Student: The target is the PTS mannose transporter subunit IIAB from Companilactobacillus: MQTTNLVNEKNVILHLKAKNQRDAVVEIVKILVRNGYVKDESEFVRDVLDREKFTTTGIGNGIAIPHGKSKGVIQSTVIFARSDYGIDWNSLDDKPVYNIFLMAINSNDEADVHLHQLARLSEKMMDDNFVKAFEAGNNVPDLVKILNGEKDKA

The starting nanobody, numbered sequentially, is: QVQLVESGGGLAKPGGSLRLSCVATGTNLIILTRGWYRQAPGKDRELVAEIARKEPPKYADSVKGRFTISRDDAKNAVYLQMSDLKSEDTAVYYCNIKATPILSTDRDVDDYWGQGTRVTVSS

Computed backbone of the complex, before any changes:
């Protein structure tokens, strides 16, 4: 199983302006509302931040995977955001986050293809060559190809 | 599948030292705590030492000042440095983690246990 279609181009933010975790989640969720994936910004932001209180989603290597399951999610999706600044995420390696994969999960989705694809993506983030190619990406089409598992983006 | 692999047990003399290691493999988990428990013959399993991120370690009173728990996040490992060993430290030592899946909307915390490593302290 591949990560094909994990991220579409409209769900990529390359220069996130937020300087802290809460503002980052708010900025990202506003895009999901604008793109028709989330109907209630405040409800979904609360759900994501409540999940973060349970345990961090900062998995190391500058990556966070915030997520929430809510009735306010119209359609399950993943949105990628990159920050030029380090954001404190209480990460497992005690380092700041620069790359954020936020997953919005419709409350009626039980076993979602996106959850499986995101788990596979997190495994790839341990591959030095994938991380180098991913971090070198500086435009939306190239990053989408890399994230969706399209070949040869070294 | 999560596996916890302990090593470092063995025979020691009173006053001696041993270092236990535990490495977690094959995990897609957020680990909340790492710890060491021990079980002497005929006794219940008891906590020896426990460490969580950004909290001071916790120790059983019987080992304070003699044992030190530490972790190496890069190796996904936890260690127990045992110094000034006593005969009453003789036990099987078990590695434990309390963890939740990386992508979890259920917020469940589960315990995972190693197979145990034997420590014998005798003259």
């Amino acid at each position: 199983m591949q990560t094909t279609n994990l991220v579409n181009e409209k769900n990529v933010i390359l220069h996130l302006k937020a300087k802290n975790q809460r503002d980052a989640v708010v900025e990202i969720v506003k895009i999901l509302v604008r793109n028709g994936y989330v109907k209630d910004e405040s409800e979904f932001v609360r759900d994501v931040l409540d999940r973060e209180k349970f345990t961090t989603t900062g998995i190391g290597n500058g990556i966070a995977i915030p997520h929430g399951k809510s009735k306010g999610v119209i359609q399950s999706t993943v949105i990628f955001a990159r920050s030029d600044y380090g954001i404190d995420w209480n990460s497992l390696d005690d380092k700041p986050v620069y790359n954020i994969f936020l997953m919005a999960i419709n409350s009626n989705d039980e076993a979602d293809v996106h959850l499986h694809q995101l788990a596979r993506l997190s495994e790839k983030m341990m591959d030095d060559n994938f991380v180098k190619a991913f971090e070198a990406g500086n435009n939306v089409p190239d990053l989408v190809k890399i994230l969706n598992g399209e070949k040869d983006k070294a | 599948q999560v596996q916890l692999v302990e090593s470092g047990g063995g025979l020691a003399k009173p006053g001696g030292s041993l270092r236990l290691s535990c490495v977690a493999t094959g995990t897609n988990l957020i680990i909340l705590t790492r710890g060491w428990y021990r079980q002497a013959p005929g006794k219940d399993r008891e906590l020896v030492a426990e460490i969580a991120r950004k909290e001071p370690p916790k120790y059983a009173d019987s080992v304070k000042g003699r044992f030190t728990i530490s972790r190496d996040d890069a190796k996904n490992a936890v260690y127990l440095q045992m110094s000034d060993l006593k005969s009453e430290d003789t036990a099987v030592y078990y590695c434990n983690i309390k963890a939740t899946p990386i992508l979890s909307t259920d917020r469940d915390v589960d315990d995972y246990w190693g197979q145990g490593t034997r420590v014998t302290v005798s003259s």

Tutor: All structures and outcomes here are model predictions, unverified by measurement.

Student: The first mutant is I102→F/S104→R/T105→Y, in the binder's CDR3. The original backbone hydrogen-bonds to target R51 from 102 and 104, and to H67 from 104. I102 rests on target I65, and T105 on K69. Is this a predicted downgrade?

Tutor: Yes, a large one, with no reliable bound arrangement. Three bulkier side chains may crowd a closely fitted loop.

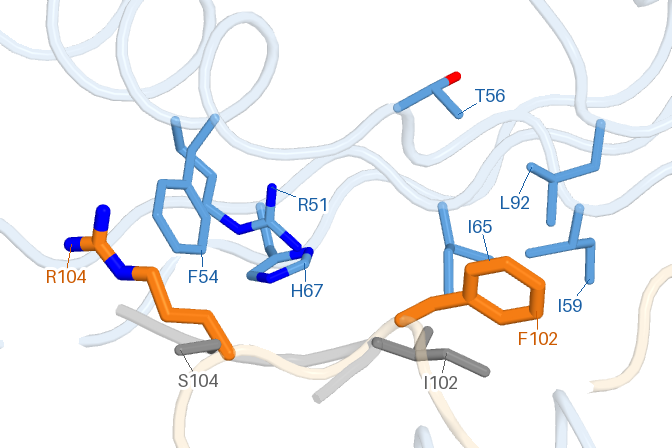
I102→F/S104→R near target R51, I65 and H67, with old side chains gray, new ones orange and the target blue. Only one of the repeated predictions is pictured each time, with dashes for its possible hydrogen bonds; the text goes by what most predictions agree on, which may be fewer bonds.

Student: Will I102→V/S104→N/R107→Y let the binder engage more strongly? R107 lies against target F54.

Tutor: Yes, more strongly in the model, so this becomes the current lead. The backbone bonds persist, V102 touches target I59, I65 and M126, and Y107 meets R51 and F54. Valine may settle better among hydrophobic residues, while tyrosine offers a flat packing face, but neither edit is isolated.

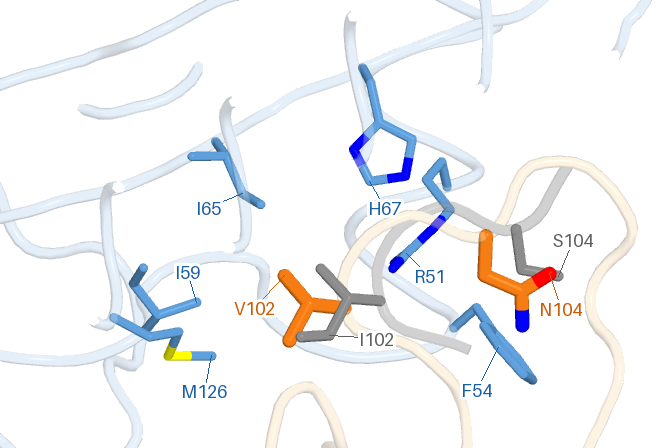
I102→V/S104→N beside target R51, I59, I65, H67 and M126.

Student: Does T100→H/L103→I/D110→Y bring stronger binding? T100 touches target F54, L103 touches H67 and L118, and D110 has no lasting contact.

Tutor: Yes, stronger binding is predicted, and all three edits carry forward. H100 packs against target F54 and T55 and hydrogen-bonds to T55, a plausible use of its polar ring. I103 meets target M103 and L118, while Y110 has no steady partner. Binder K54 gains a salt bridge to D94 and V102 a backbone bond to H67, though I30 loses target L92.

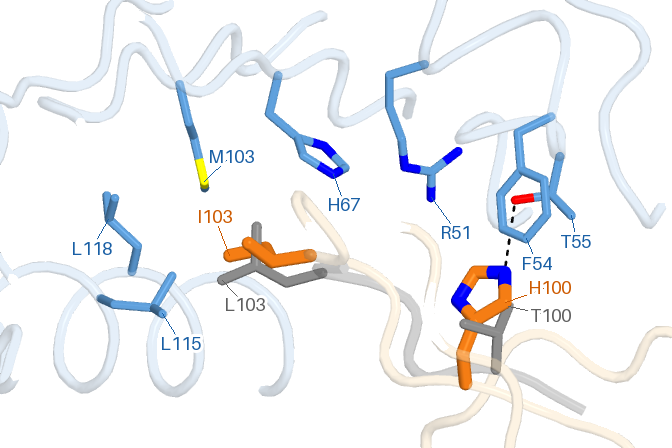
L103→I/T100→H near target F54, T55, M103 and L118.

Student: Is I30→P/I103→L/Y107→R a downgrade from the current lead? I30, in CDR1, touches target T55. I103 sits against M103 and L118, and Y107 bonds to R51's backbone while packing against R51 and F54.

Tutor: Yes, a severe predicted downgrade, with no convincing placement. Leucine and arginine both worked in the starting design, so proline may distort CDR1, or the revised CDR3 may depend on its newer residues.

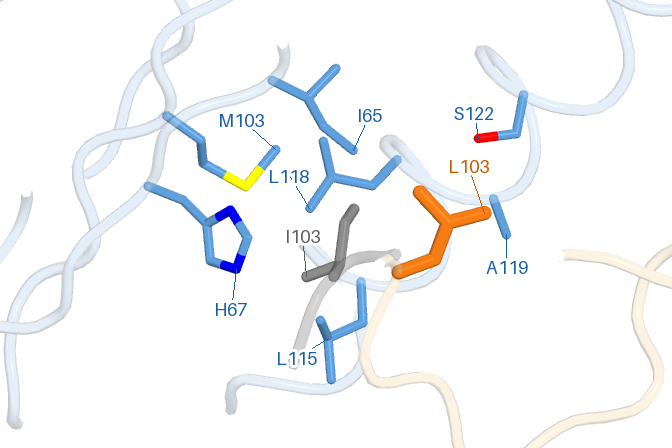
I103→L near target H67, M103 and L118.

Student: Will I30→Y/N104→E/Y107→R engage more strongly? It replaces the residues touching target T55, bonding to R51 and H67, and covering F54, respectively.

Tutor: No, far less strongly by prediction, and the docking is uncertain. Glutamate might seem suited to R51, but position 104 bonds through its backbone, which a longer, charged side chain could displace.

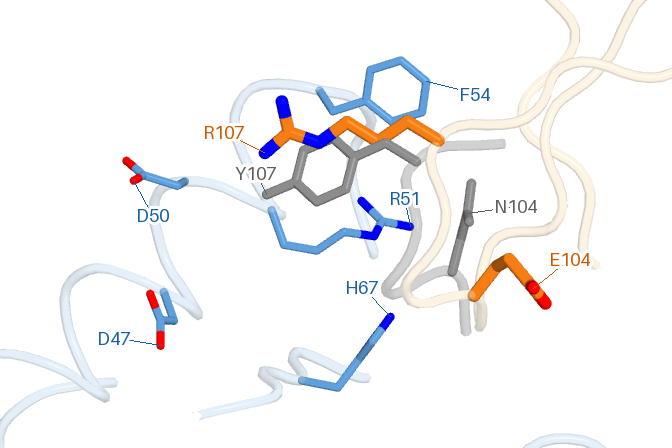
Y107→R/N104→E near target R51, F54 and H67.

Student: Does H100→T/V102→I/D108→V strengthen binding? H100 bonds to target T55, V102 nestles against I59 and I65, and D108 has no regular partner.

Tutor: No, computed binding weakens sharply, leaving no trustworthy complex. Two edits restore starting residues, perhaps undoing their gains. D108 could also matter to loop shape, which the contacts cannot show.

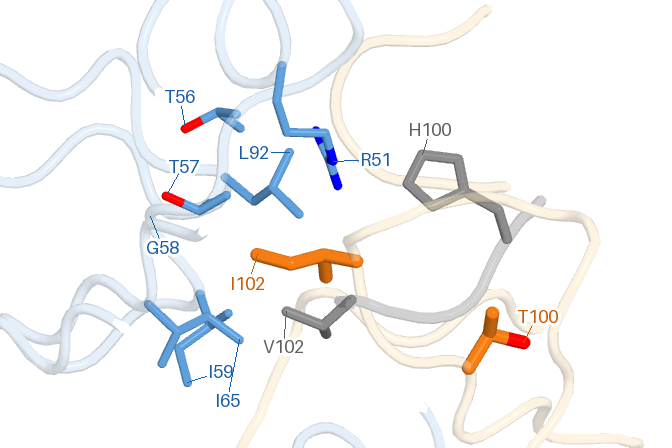
V102→I/H100→T near target R51, I59 and I65.

Student: Should L32→N/V102→L/T105→W count as a downgrade? The old residues touch target T55, the I59 and I65 pair, and K69, respectively.

Tutor: Yes, a large one in the model, which cannot place the binder with confidence. Asparagine gives up a nonpolar contact, while leucine and tryptophan may need more room than CDR3 has.

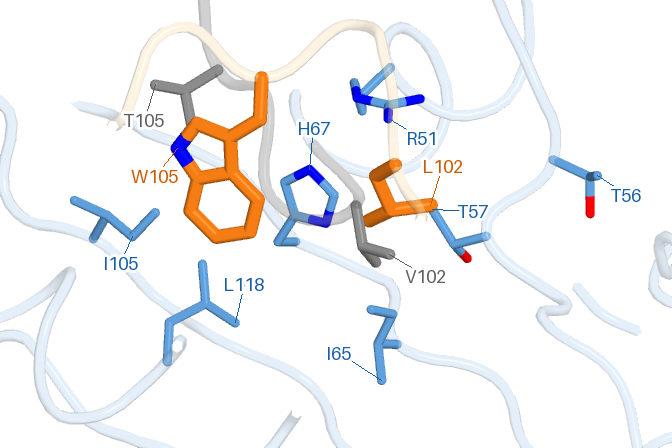
V102→L/T105→W near target R51, I65 and H67.

Student: Will R53→K/V102→L/Y107→K grip more strongly? Besides replacing V102 at target I65 and Y107 at F54, it changes R53 in CDR2. That arginine hydrogen-bonds to target N90 and S91, lies against L92 and forms a salt bridge with D94.

Tutor: No, the expected grip is much weaker, with no clear binding mode. Lysine keeps the charge but lacks arginine's broad array of hydrogen-bond donors. The other edits may contribute too.

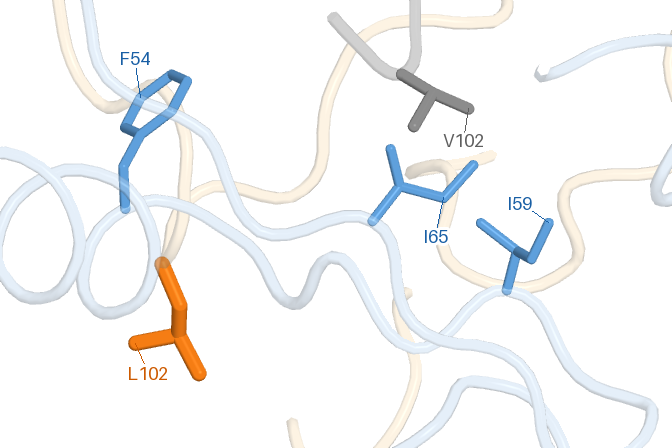
V102→L laid onto the earlier design's pose, near target F54, I59 and I65.

Student: Does R53→L/H100→Q/N104→W bring stronger binding? These residues currently bond to the target's N90 to D94 loop, to T55, and to R51 and H67.

Tutor: No, predicted binding falls steeply and no dependable pose emerges. Leucine cannot form the salt bridge, glutamine lacks histidine's ring, and tryptophan may crowd the backbone bonds.

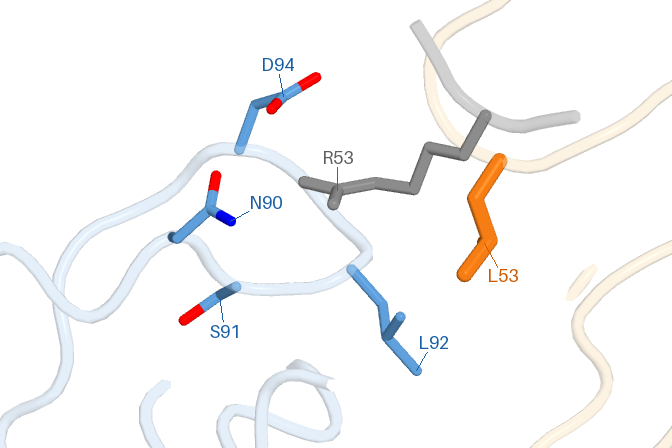
R53→L beside target N90, S91, L92 and D94.

Student: Is I30→T/N104→L/Y107→K a step down? I30 contacts target T55, while N104 and Y107 both bond to R51.

Tutor: Yes, a long way down in the predictions, with the fit unresolved. Leucine resembles asparagine in size but is nonpolar, and lysine puts a positive charge near R51. Either might unsettle the loop.

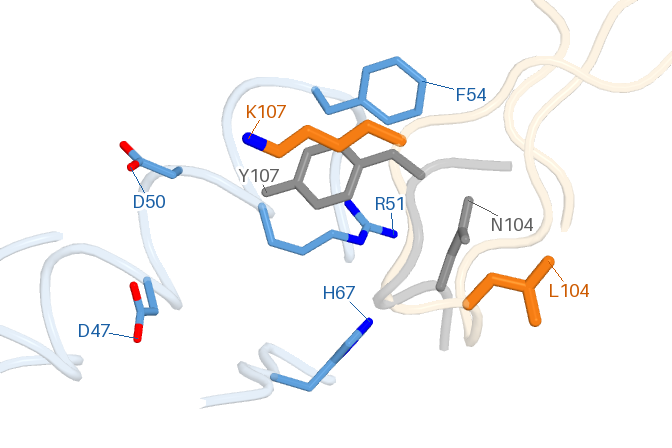
N104→L/Y107→K near target R51, F54 and H67.

Student: Will I30→K/K54→E/I103→F engage more strongly? I30 touches target T55, K54 bonds to N90 and D94, and I103 meets M103 and L118.

Tutor: No, far less strongly as modelled, without a credible pose. Glutamate would probably repel target D94, and phenylalanine may be too large for its site.

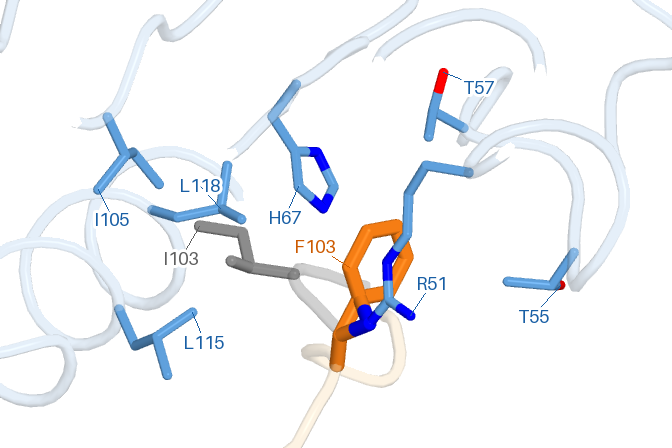
I103→F near target H67, L115 and L118.

Student: Does R53→G/N104→G/T105→L improve binding? R53 holds the target's N90 to D94 loop, N104 bonds to R51 and H67, and T105 touches K69.

Tutor: No, binding is predicted to weaken greatly, and the binder's position is unclear. Glycine removes R53's side chain altogether. At 104 it could still make backbone bonds, but may leave the loop too flexible.

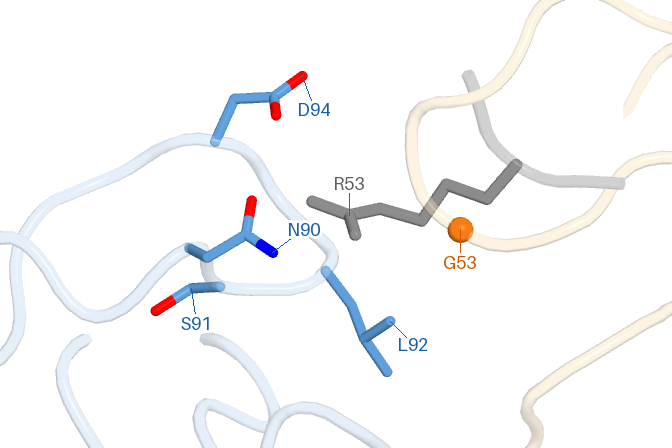
R53→G beside target N90, S91, L92 and D94.

Student: Is V102→I/I103→L/Y107→G a downgrade? The old side chains cover target I59 and I65, M103 and L118, and R51 and F54.

Tutor: Yes, a major computed downgrade, with no settled complex. The starting design accommodates I102 and L103, so suspicion falls on losing the side chain at 107, though this mutant doesn't isolate it.

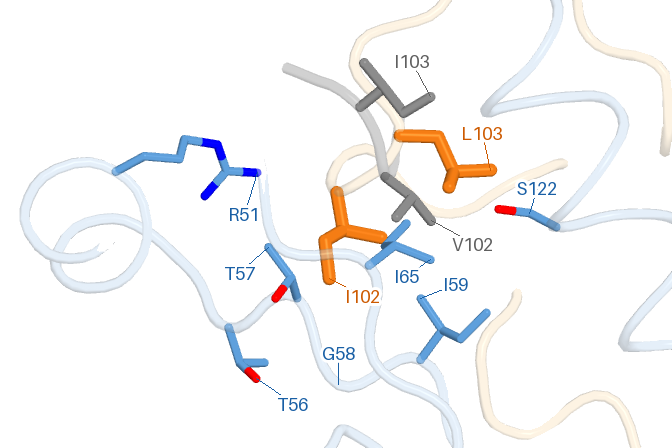
V102→I/I103→L near target R51, I59 and I65.

Student: Will N104→L/D106→P/Y107→N hold the target more strongly? N104 and Y107 bond to target R51, while D106 only grazes K69.

Tutor: No, much less strongly in the model, which finds no convincing fit. Proline may bend the loop unfavorably, and asparagine offers F54 less surface than tyrosine does.

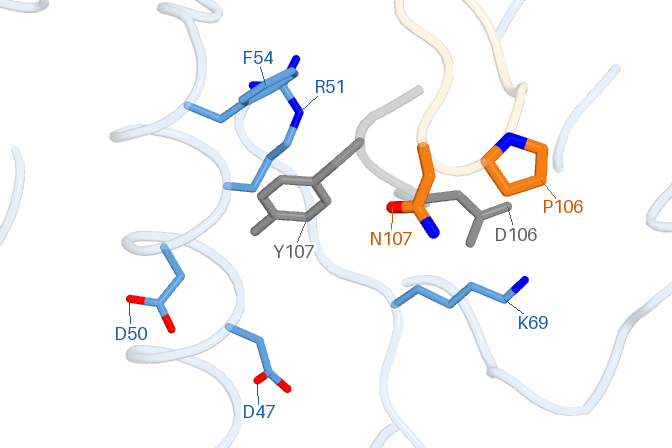
Y107→N/D106→P laid onto the earlier design's pose, near target R51, F54 and K69.

Student: Does H100→T/I103→T/N104→T bring stronger binding? H100 contacts target F54 and T55, I103 contacts M103 and L118, and N104 bonds to R51 and H67.

Tutor: No, predicted binding weakens, although a pose survives. T104 keeps the backbone bonds and touches R51 and F54. T100 retains only F54, and T103 meets H67, L115 and L118. CDR1 gains contacts with target A119, S122 and E123, but V102's bond to H67 and Y107's to R51 disappear. Those losses, with the T55 bond, may outweigh the gains.

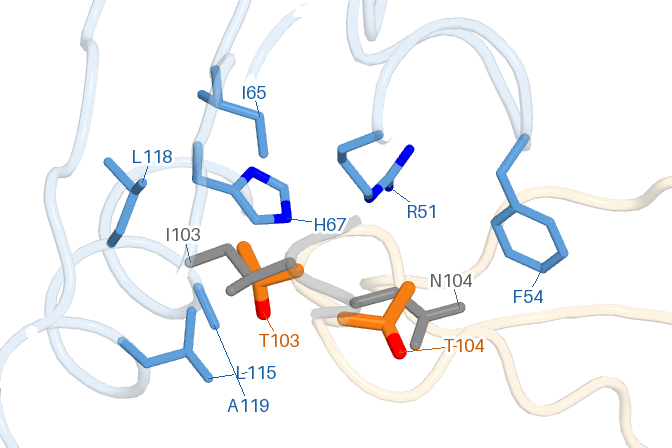
I103→T/N104→T near target R51, F54, H67 and L118.

Student: Which design is best overall?

Tutor: The one carrying T100→H/I102→V/L103→I/S104→N/R107→Y/D110→Y. It is predicted to bind far better than the start, with a moderately confident interface.

Its sequence is: QVQLVESGGGLAKPGGSLRLSCVATGTNLIILTRGWYRQAPGKDRELVAEIARKEPPKYADSVKGRFTISRDDAKNAVYLQMSDLKSEDTAVYYCNIKAHPVINTDYDVYDYWGQGTRVTVSS

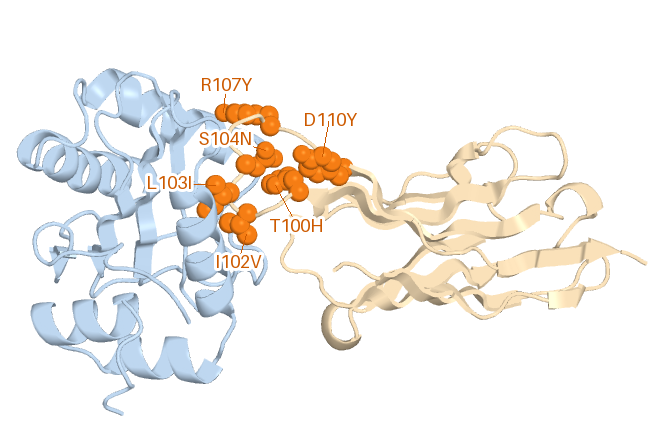
The final complex, with the target pale blue, the binder pale orange and side chains changed from the start as orange spheres.

Student: What does this target want from a binder?

Tutor: The predictions favor a CDR3 whose backbone bonds to target R51 and H67, with compact, branched hydrophobic residues at 102 and 103 and a small polar one at 104. They favor rings at 100 and 107 around target F54, with V109 alongside. Binder R53 and K54 supply positive charge and hydrogen bonds to the N90 to D94 loop, while I30 and L32 cover T55.

They disfavor added bulk at 102 through 105, glycine or proline in the contacting loops, and losing positive charge near D94. Since every mutant combines edits, these preferences for individual positions remain inferences.